# Mutating a minibinder against a Microbulbifer antitoxin-like protein

The target was the antitoxin Xre/MbcA/ParS-like toxin-binding domain-containing protein from Microbulbifer.

Target sequence, possibly one domain of the protein: MHKIQVDPEHALAEGFFGAAAALGLGNTELMAVLGLSRSSLGRLKQGGTIDPCSKTGEIAMLVIRIYRSLVPLNGGDTANIRHFMQTYNHHLGGRPLELIQRIDGLARTCNYLDAIRGAA

Starting binder: DDEDEEFVEEIIEENEDVLEELIENGMPDLAFYLLFYFIAKVIDEEEDDDEEERAKLRNQAAIQFDEWLKQ

Modelled complex:
Amino acid sequence: MHKIQVDPEHALAEGFFGAAAALGLGNTELMAVLGLSRSSLGRLKQGGTIDPCSKTGEIAMLVIRIYRSLVPLNGGDTANIRHFMQTYNHHLGGRPLELIQRIDGLARTCNYLDAIRGAA
Amino acid sequence: DDEDEEFVEEIIEENEDVLEELIENGMPDLAFYLLFYFIAKVIDEEEDDDEEERAKLRNQAAIQFDEWLKQ
């Protein structure tokens, strides 16, 4: 079977980068979202860890939450998920890809998607 | 699709310990992502480039994960 022992800090880092890629975040967006320099981002991508209790960990989990919400809303279609992230959204007042680069926009995007999923 | 539903259910059951551990530690969204990871590992053993089928499984897994959490 597929039982895997999971180290939370490594799993969070891998999960974050996987979800971020599916959302269409490139290095420029990742630097802004995490508040990291290019060199620090590079080191993190090379098998680093993210502490779930840290501010970086809180941001990472919110980004993964956005991905989780968008999957059922878009029928699992990666192109449609990326389209949502890149498209101006009148309810949010901006493009989600840009909004999540600031903590207030990240939280608003998460809350908006949570509400849509709950209404459905 | 009953076959997709059964496949996803099997993956959840086989990895239930890991998924539940993450949920208990306050990381249900990470547990959700790992479910996709487990599914992808099983279907990526073959030369499979059918993105439509992958999208359908991601959607089914998302639905079933949310229902599983409510239990």
């Amino acid at each position: 079977m597929h039982k895997i022992q999971v180290d939370p800090e490594h799993a969070l880092a891998e999960g974050f980068f996987g979800a971020a890629a599916a959302l269409g975040l490139g290095n420029t967006e990742l630097m802004a979202v995490l508040g990291l320099s290019r060199s620090s981002l590079g080191r993190l991508k090379q098998g680093g860890t993210i502490d779930p209790c840290s501010k970086t960990g809180e941001i990472a989990m919110l980004v993964i939450r956005i991905y989780r919400s968008l999957v059922p809303l878009n029928g699992g279609d990666t192109a449609n998920i990326r389209h949502f992230m890149q498209t101006y959204n009148h309810h949010l007042g901006g493009r989600p890809l840009e909004l999540i680069q600031r903590i207030d926009g990240l939280a608003r995007t998460c809350n908006y998607l949570d509400a849509i999923r709950g209404a459905a | 699709d009953d076959e997709d539903e059964e496949f996803v259910e099997e993956i959840i059951e086989e990895n239930e310990d890991v998924l539940e551990e993450l949920i208990e530690n306050g990381m249900p969204d990470l547990a959700f992502y790992l479910l996709f990871y487990f599914i992808a590992k099983v279907i990526d053993e073959e030369e499979d480039d059918d993105e439509e089928e992958r999208a359908k499984l991601r959607n089914q897994a998302a639905i079933q994960f949310d229902e599983w959490l409510k239990q």

All structures and binding effects described here were computed by models, and none was measured in an experiment.

## D17P

The D17P mutant was a poorer predicted binder than its parent, the starting design. Asp17, in the binder's first helix, had only grazed target Lys3, and proline made no lasting contact. With so little lost at the interface, the cost may have come from the helix itself, since proline lacks the amide hydrogen needed for helical hydrogen bonding.

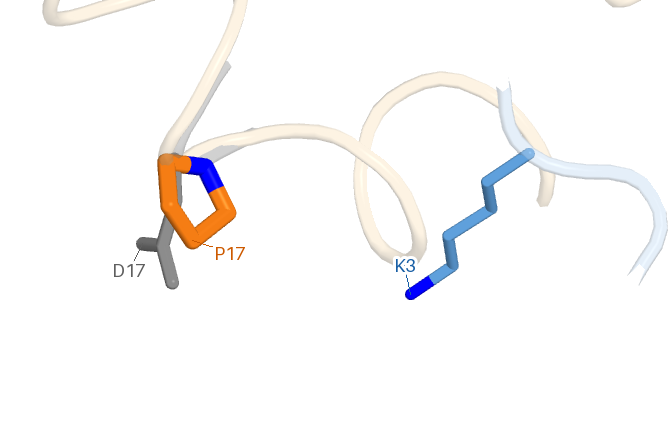
The D17P mutation and target Lys3, with the old side chain in gray, the new one in orange and the target in blue. Throughout, dashed lines are the polar contacts of just the one model drawn; the discussion ignores those that don't recur across predictions.

## N59A

N59A, in the third helix, also gave a poorer predicted binder. Asn59 had rested against Gly75 in a target loop, whereas alanine only brushed target Val71 and Gly76. Binder Tyr33 gained target Ile64, but binder Met27, Asp29 and Leu30 each lost a partner. Shortening the side chain apparently let the binder settle differently.

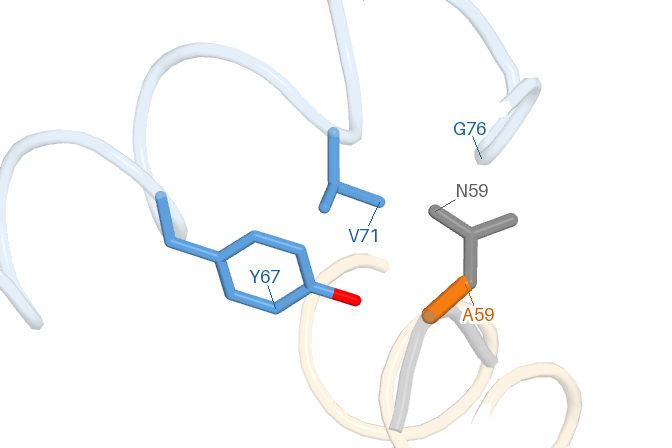
N59A with target Tyr67, Val71 and Gly76, the old binder superimposed on the new pose.

## F65E

With F65E, the design became a poorer predicted binder. Phe65, in the third helix, had lain against target Arg68, and glutamate formed a salt bridge to it instead. Small shifts elsewhere brought both gains and a loss. Because binder Asp29 and Asp66 already paired with this arginine in the parent, another carboxylate was probably worth less than an aromatic cover.

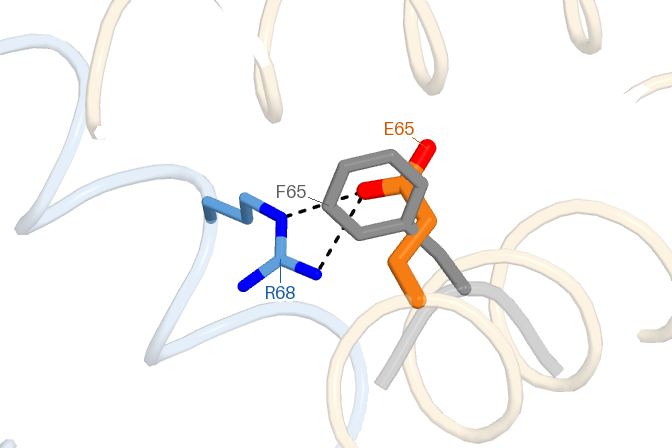
F65E beside target Arg68.

## L34H, F36W and D66R

Together, L34H, F36W and D66R made a far poorer predicted binder, with no reliable placement on the target. In the parent's second helix, Leu34 had touched target Val6, and Phe36 had met target Tyr67 and Val71. Asp66 had formed salt bridges with target Arg68 and Arg117. Reversing its charge plausibly caused repulsion, although the other mutations could have contributed.

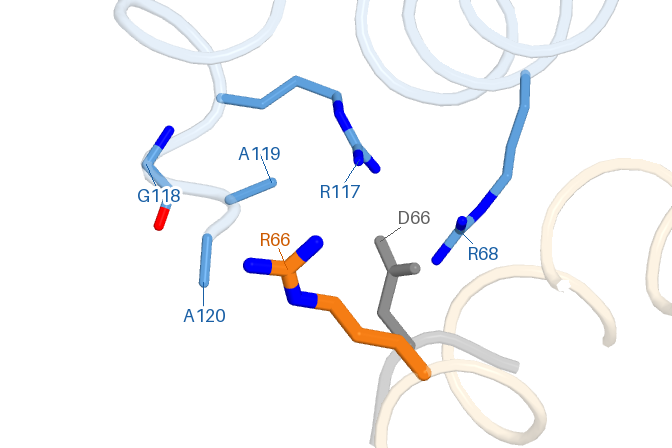
D66R with target Arg68, Arg117, Gly118, Ala119 and Ala120.

## A62L and F65T

The mutant carrying A62L and F65T was a poorer predicted binder, and its position on the target was uncertain. Binder Ala62 had fitted against target Val71 and Pro72, with Phe65 covering target Arg68 one helical turn away. Leucine may have been too large for the first site, or threonine too short for the second.

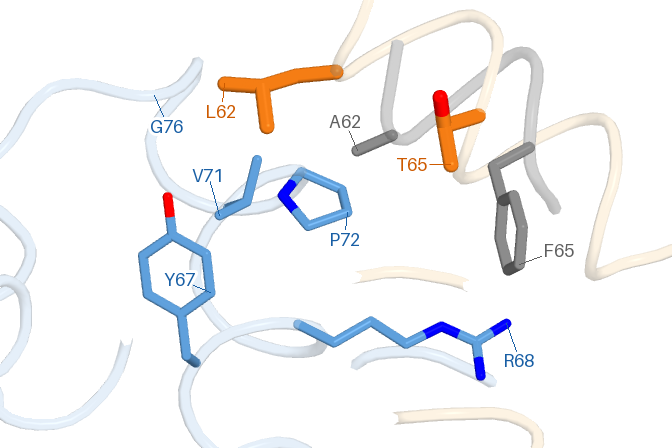
A62L and F65T with target Tyr67, Arg68, Val71, Pro72 and Gly76.

## L30F and Y33W

Combining L30F with Y33W in the second helix yielded a poorer predicted binder. Leu30 had contacted target Ala11 and Leu12, while Tyr33 had spread over target Gly15, Gly18, Ala19 and Tyr67. The mutant could not be placed with confidence. Enlarging both neighbors may have crowded this surface, but neither mutation could be blamed individually.

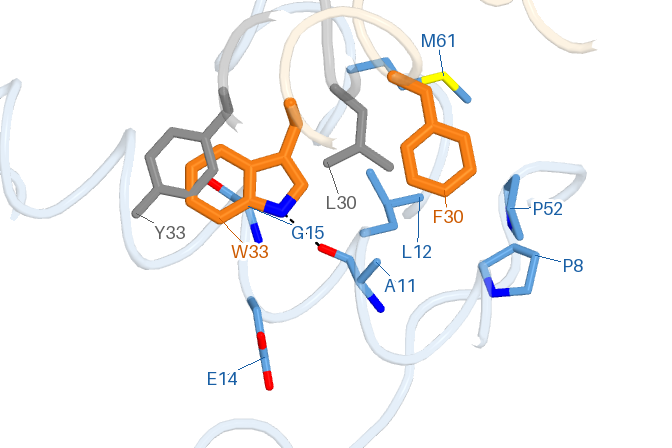
L30F and Y33W with target Pro8, Ala11, Leu12, Glu14, Gly15, Pro52 and Met61.

## D29N and N59F

A far poorer predicted binder resulted from D29N and N59F, again without a dependable model of the complex. Asp29, early in the binder's second helix, had lain against target Ile64 and Arg65 and formed salt bridges with Arg65 and Arg68. Asparagine kept the shape but removed the charge, a likely cost. Phenylalanine at binder position 59 may also have been too bulky beside target Gly75.

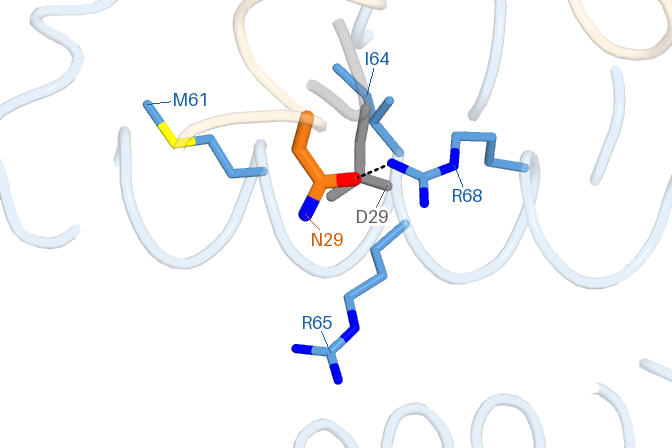
D29N with target Met61, Ile64, Arg65 and Arg68.

## L22F and Y33W

L22F with Y33W produced a better predicted binder, which became the new parent. Leu22, in the first helix, had made no persistent contact, but phenylalanine reached target Val6, Pro8 and Ala11, a nonpolar patch well suited to a ring. Binder Trp33 kept only target Gly15 among the tyrosine's partners.

The new contacts suggested that Phe22 supplied the gain, though it was not tested alone. Tryptophan was evidently acceptable at position 33, which cast suspicion on L30F, or its pairing with Y33W, in the earlier mutant.

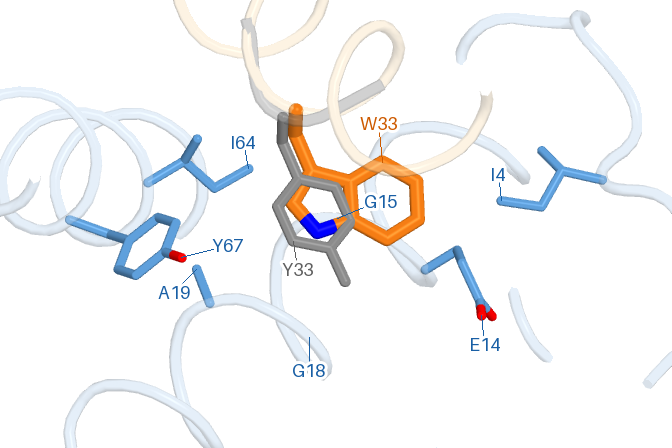
Y33W with target Ile4, Glu14, Gly15, Gly18, Ala19, Ile64 and Tyr67.

## A62S

The single mutation A62S gave a better predicted binder and was carried forward. Alanine had sat against target Val71 and Pro72, whereas serine only skimmed these residues and target Arg68. The contacts did not explain the gain, though a small side chain seemed to suit this spot on the binder's third helix.

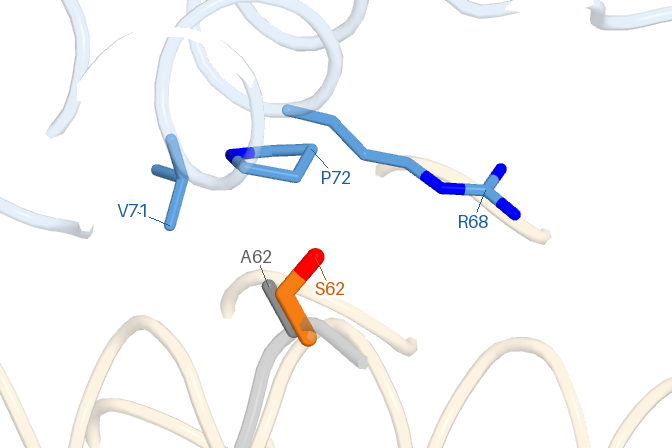
A62S with target Arg68, Val71 and Pro72.

## D29F, R58I and N59W

The triple mutant D29F, R58I and N59W was a far poorer predicted binder and found no trustworthy orientation. In the parent, Asp29 had paired with target Arg68, Arg58 had hydrogen-bonded to the target's Gly76 backbone and Thr78, and Asn59 had touched target Gly75. Phenylalanine and isoleucine could not reproduce those polar bonds, and tryptophan added considerable bulk. Any of these changes could have mattered.

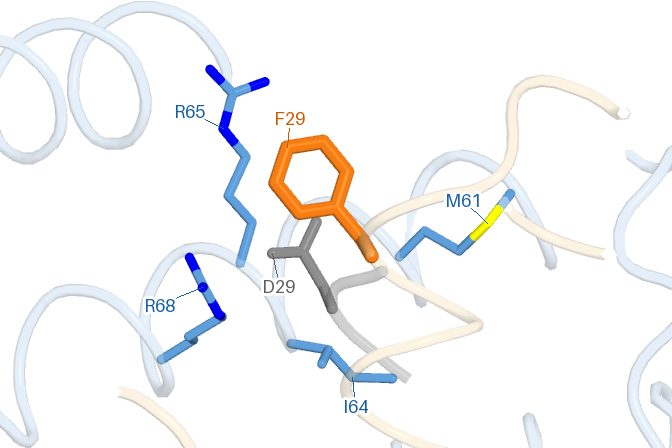
D29F with target Met61, Ile64, Arg65 and Arg68.

## D29Y and A55T

Introducing D29Y and A55T left a far poorer predicted binder. Tyr29 held none of the aspartate's contacts, including the salt bridge to target Arg68. In the third helix, Ala55 had nestled against target Gly76 and Asp77, while threonine met target Ala22 and Thr78 instead.

The whole binder shifted. Its second helix picked up nonpolar contacts, but Phe22 lost target Val6 and Ala11, and Met27 lost target Pro52. The missing charge, the branched threonine or both may have displaced it.

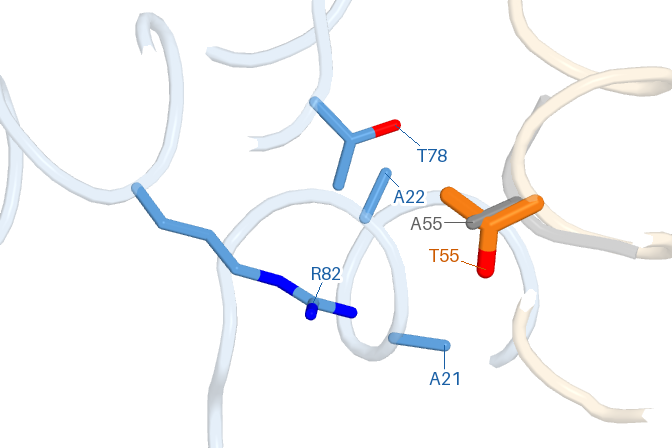
A55T with target Ala21, Ala22, Thr78 and Arg82, the old binder superimposed on the new pose.

## E21Q

E21Q was neither a better nor a poorer predicted binder, and the parent was retained. Neither glutamate nor glutamine at this position in the first helix engaged the target consistently, so removing the charge presumably had little to disturb.

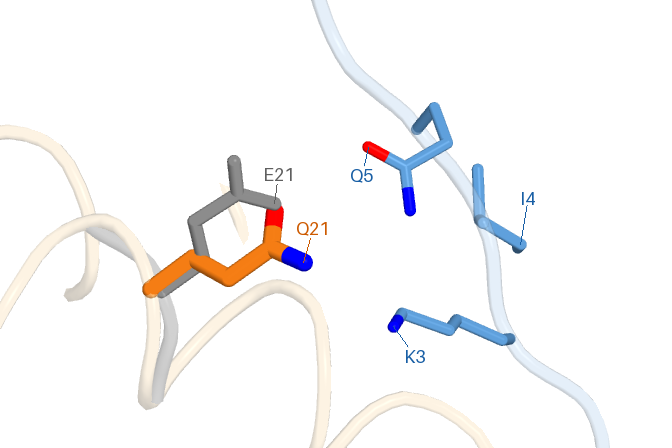
E21Q with target Lys3, Ile4 and Gln5.

## M27I, S62V and D66Y

M27I, S62V and D66Y combined to give a far poorer predicted binder, whose placement was unreliable. Met27, in the loop after the binder's first helix, had reached target Pro8, Pro52 and Met61, which a shorter, branched isoleucine might not manage. Valine added bulk where Ser62 had approached target Val71 and Pro72, and tyrosine removed the charge that paired Asp66 with target Arg68 and Arg117. These possible costs could not be separated.

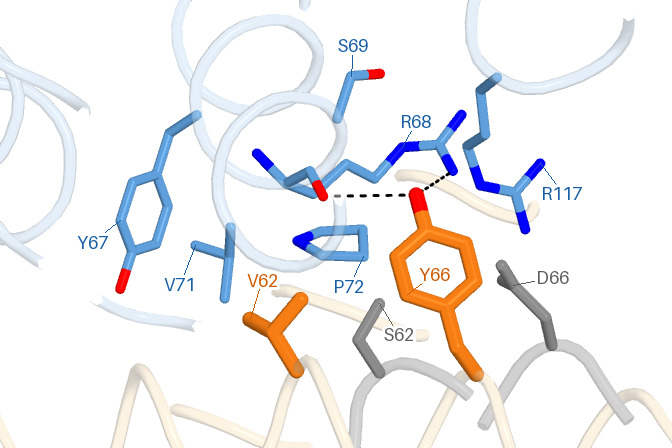
S62V and D66Y with target Tyr67, Arg68, Ser69, Val71, Pro72 and Arg117.

## D1S, F36M and Y37K

The mutant bearing D1S, F36M and Y37K was a better predicted binder and replaced the parent. In the second helix, Tyr37 had touched target Ile4, whereas lysine lay along target Glu14 and formed a salt bridge with it. Met36 only grazed target Tyr67, giving up the phenylalanine's fuller contact with Tyr67 and Val71, while binder Trp33 gained target Ala19. The binder's first residue had no regular partner before or after.

The new charge pair was the most plausible source of the gain, but no mutant isolated it.

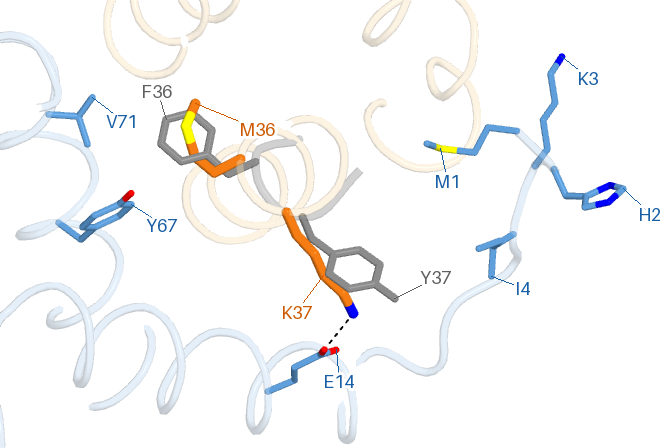
F36M and Y37K with target Met1, His2, Lys3, Ile4, Glu14, Tyr67 and Val71.

## D29A, R58K and F65L

With D29A, R58K and F65L, the design was a far poorer predicted binder. Ala29 still touched target Ile64, Arg65 and Arg68 but could form no salt bridge. Lys58 kept the arginine's charge without its hydrogen bonds to target Gly76 and Thr78, and Leu65 no longer covered target Arg68.

Binder Phe22 also lost target Pro8, and Ala55 left the target loop. New contacts by binder Trp33, Asp66 and Leu69 did not compensate. Preserving only size, charge or hydrophobicity seemed insufficient for this set of positions.

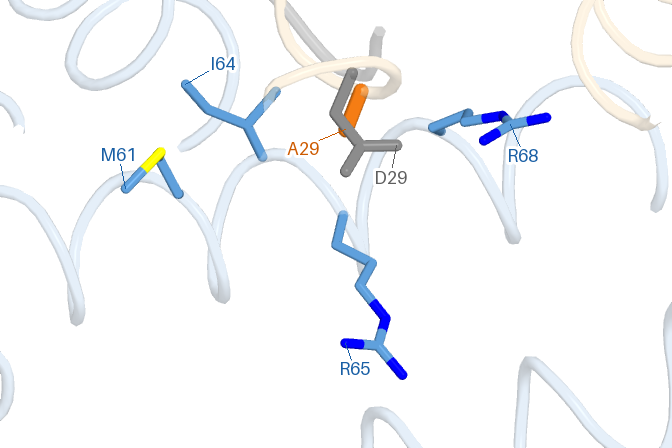
D29A with target Met61, Ile64, Arg65 and Arg68.

## E21Q in a different parent

Repeated in the current parent, E21Q gave an essentially equivalent predicted binder and was not kept. Binder Glu21 had brushed target Gln5, and glutamine now hydrogen-bonded to the backbone of target Val6. Such a bond at the edge of an interface may simply replace one to water.

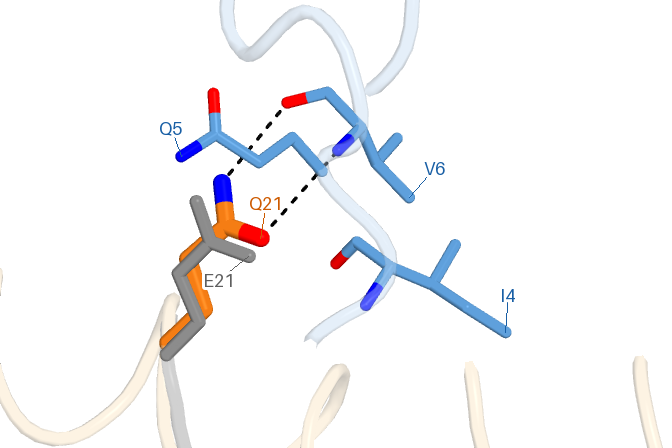
E21Q with target Ile4, Gln5 and Val6.

## The resulting design and the target's preferences

The best design carried D1S, L22F, Y33W, F36M, Y37K and A62S. It was a far better predicted binder than the starting design, with a confidently modelled interface.

Final binder: SDEDEEFVEEIIEENEDVLEEFIENGMPDLAFWLLMKFIAKVIDEEEDDDEEERAKLRNQASIQFDEWLKQ

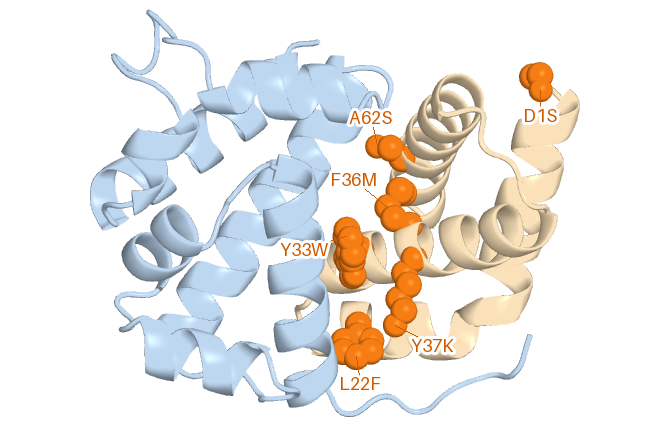
The final complex, with the target in pale blue, the binder in pale orange and side chains that differ from the start as orange spheres.

The predictions favored nonpolar side chains across the target's N-terminal region. Binder Val18 and Phe22 covered target Ile4, Val6, Pro8 and Ala11, while Leu30 met Ala11 and Leu12. Binder Trp33 lay over target Gly15, Gly18, Ala19 and Tyr67, where the small residues left room for a ring. Binder Met27 reached target Pro52 and Met61.

Around target Arg68, the models favored both charge and aromatic cover: acidic binder residues at 29 and 66, the latter also reaching target Arg117, and phenylalanines at 32 and 65. The favored design also paired Lys37 with target Glu14. Along target residues 71 to 78, it kept small side chains at binder positions 55 and 62, asparagine at 59 and a hydrogen-bonding arginine at 58.

The predictions argued against proline at binder position 17, alanine at 59 and glutamate at 65. They also disfavored every mutant that replaced Asp29, Arg58 or Asp66, or put a large or branched residue at 55, 59 or 62, although that evidence came only from combined mutations.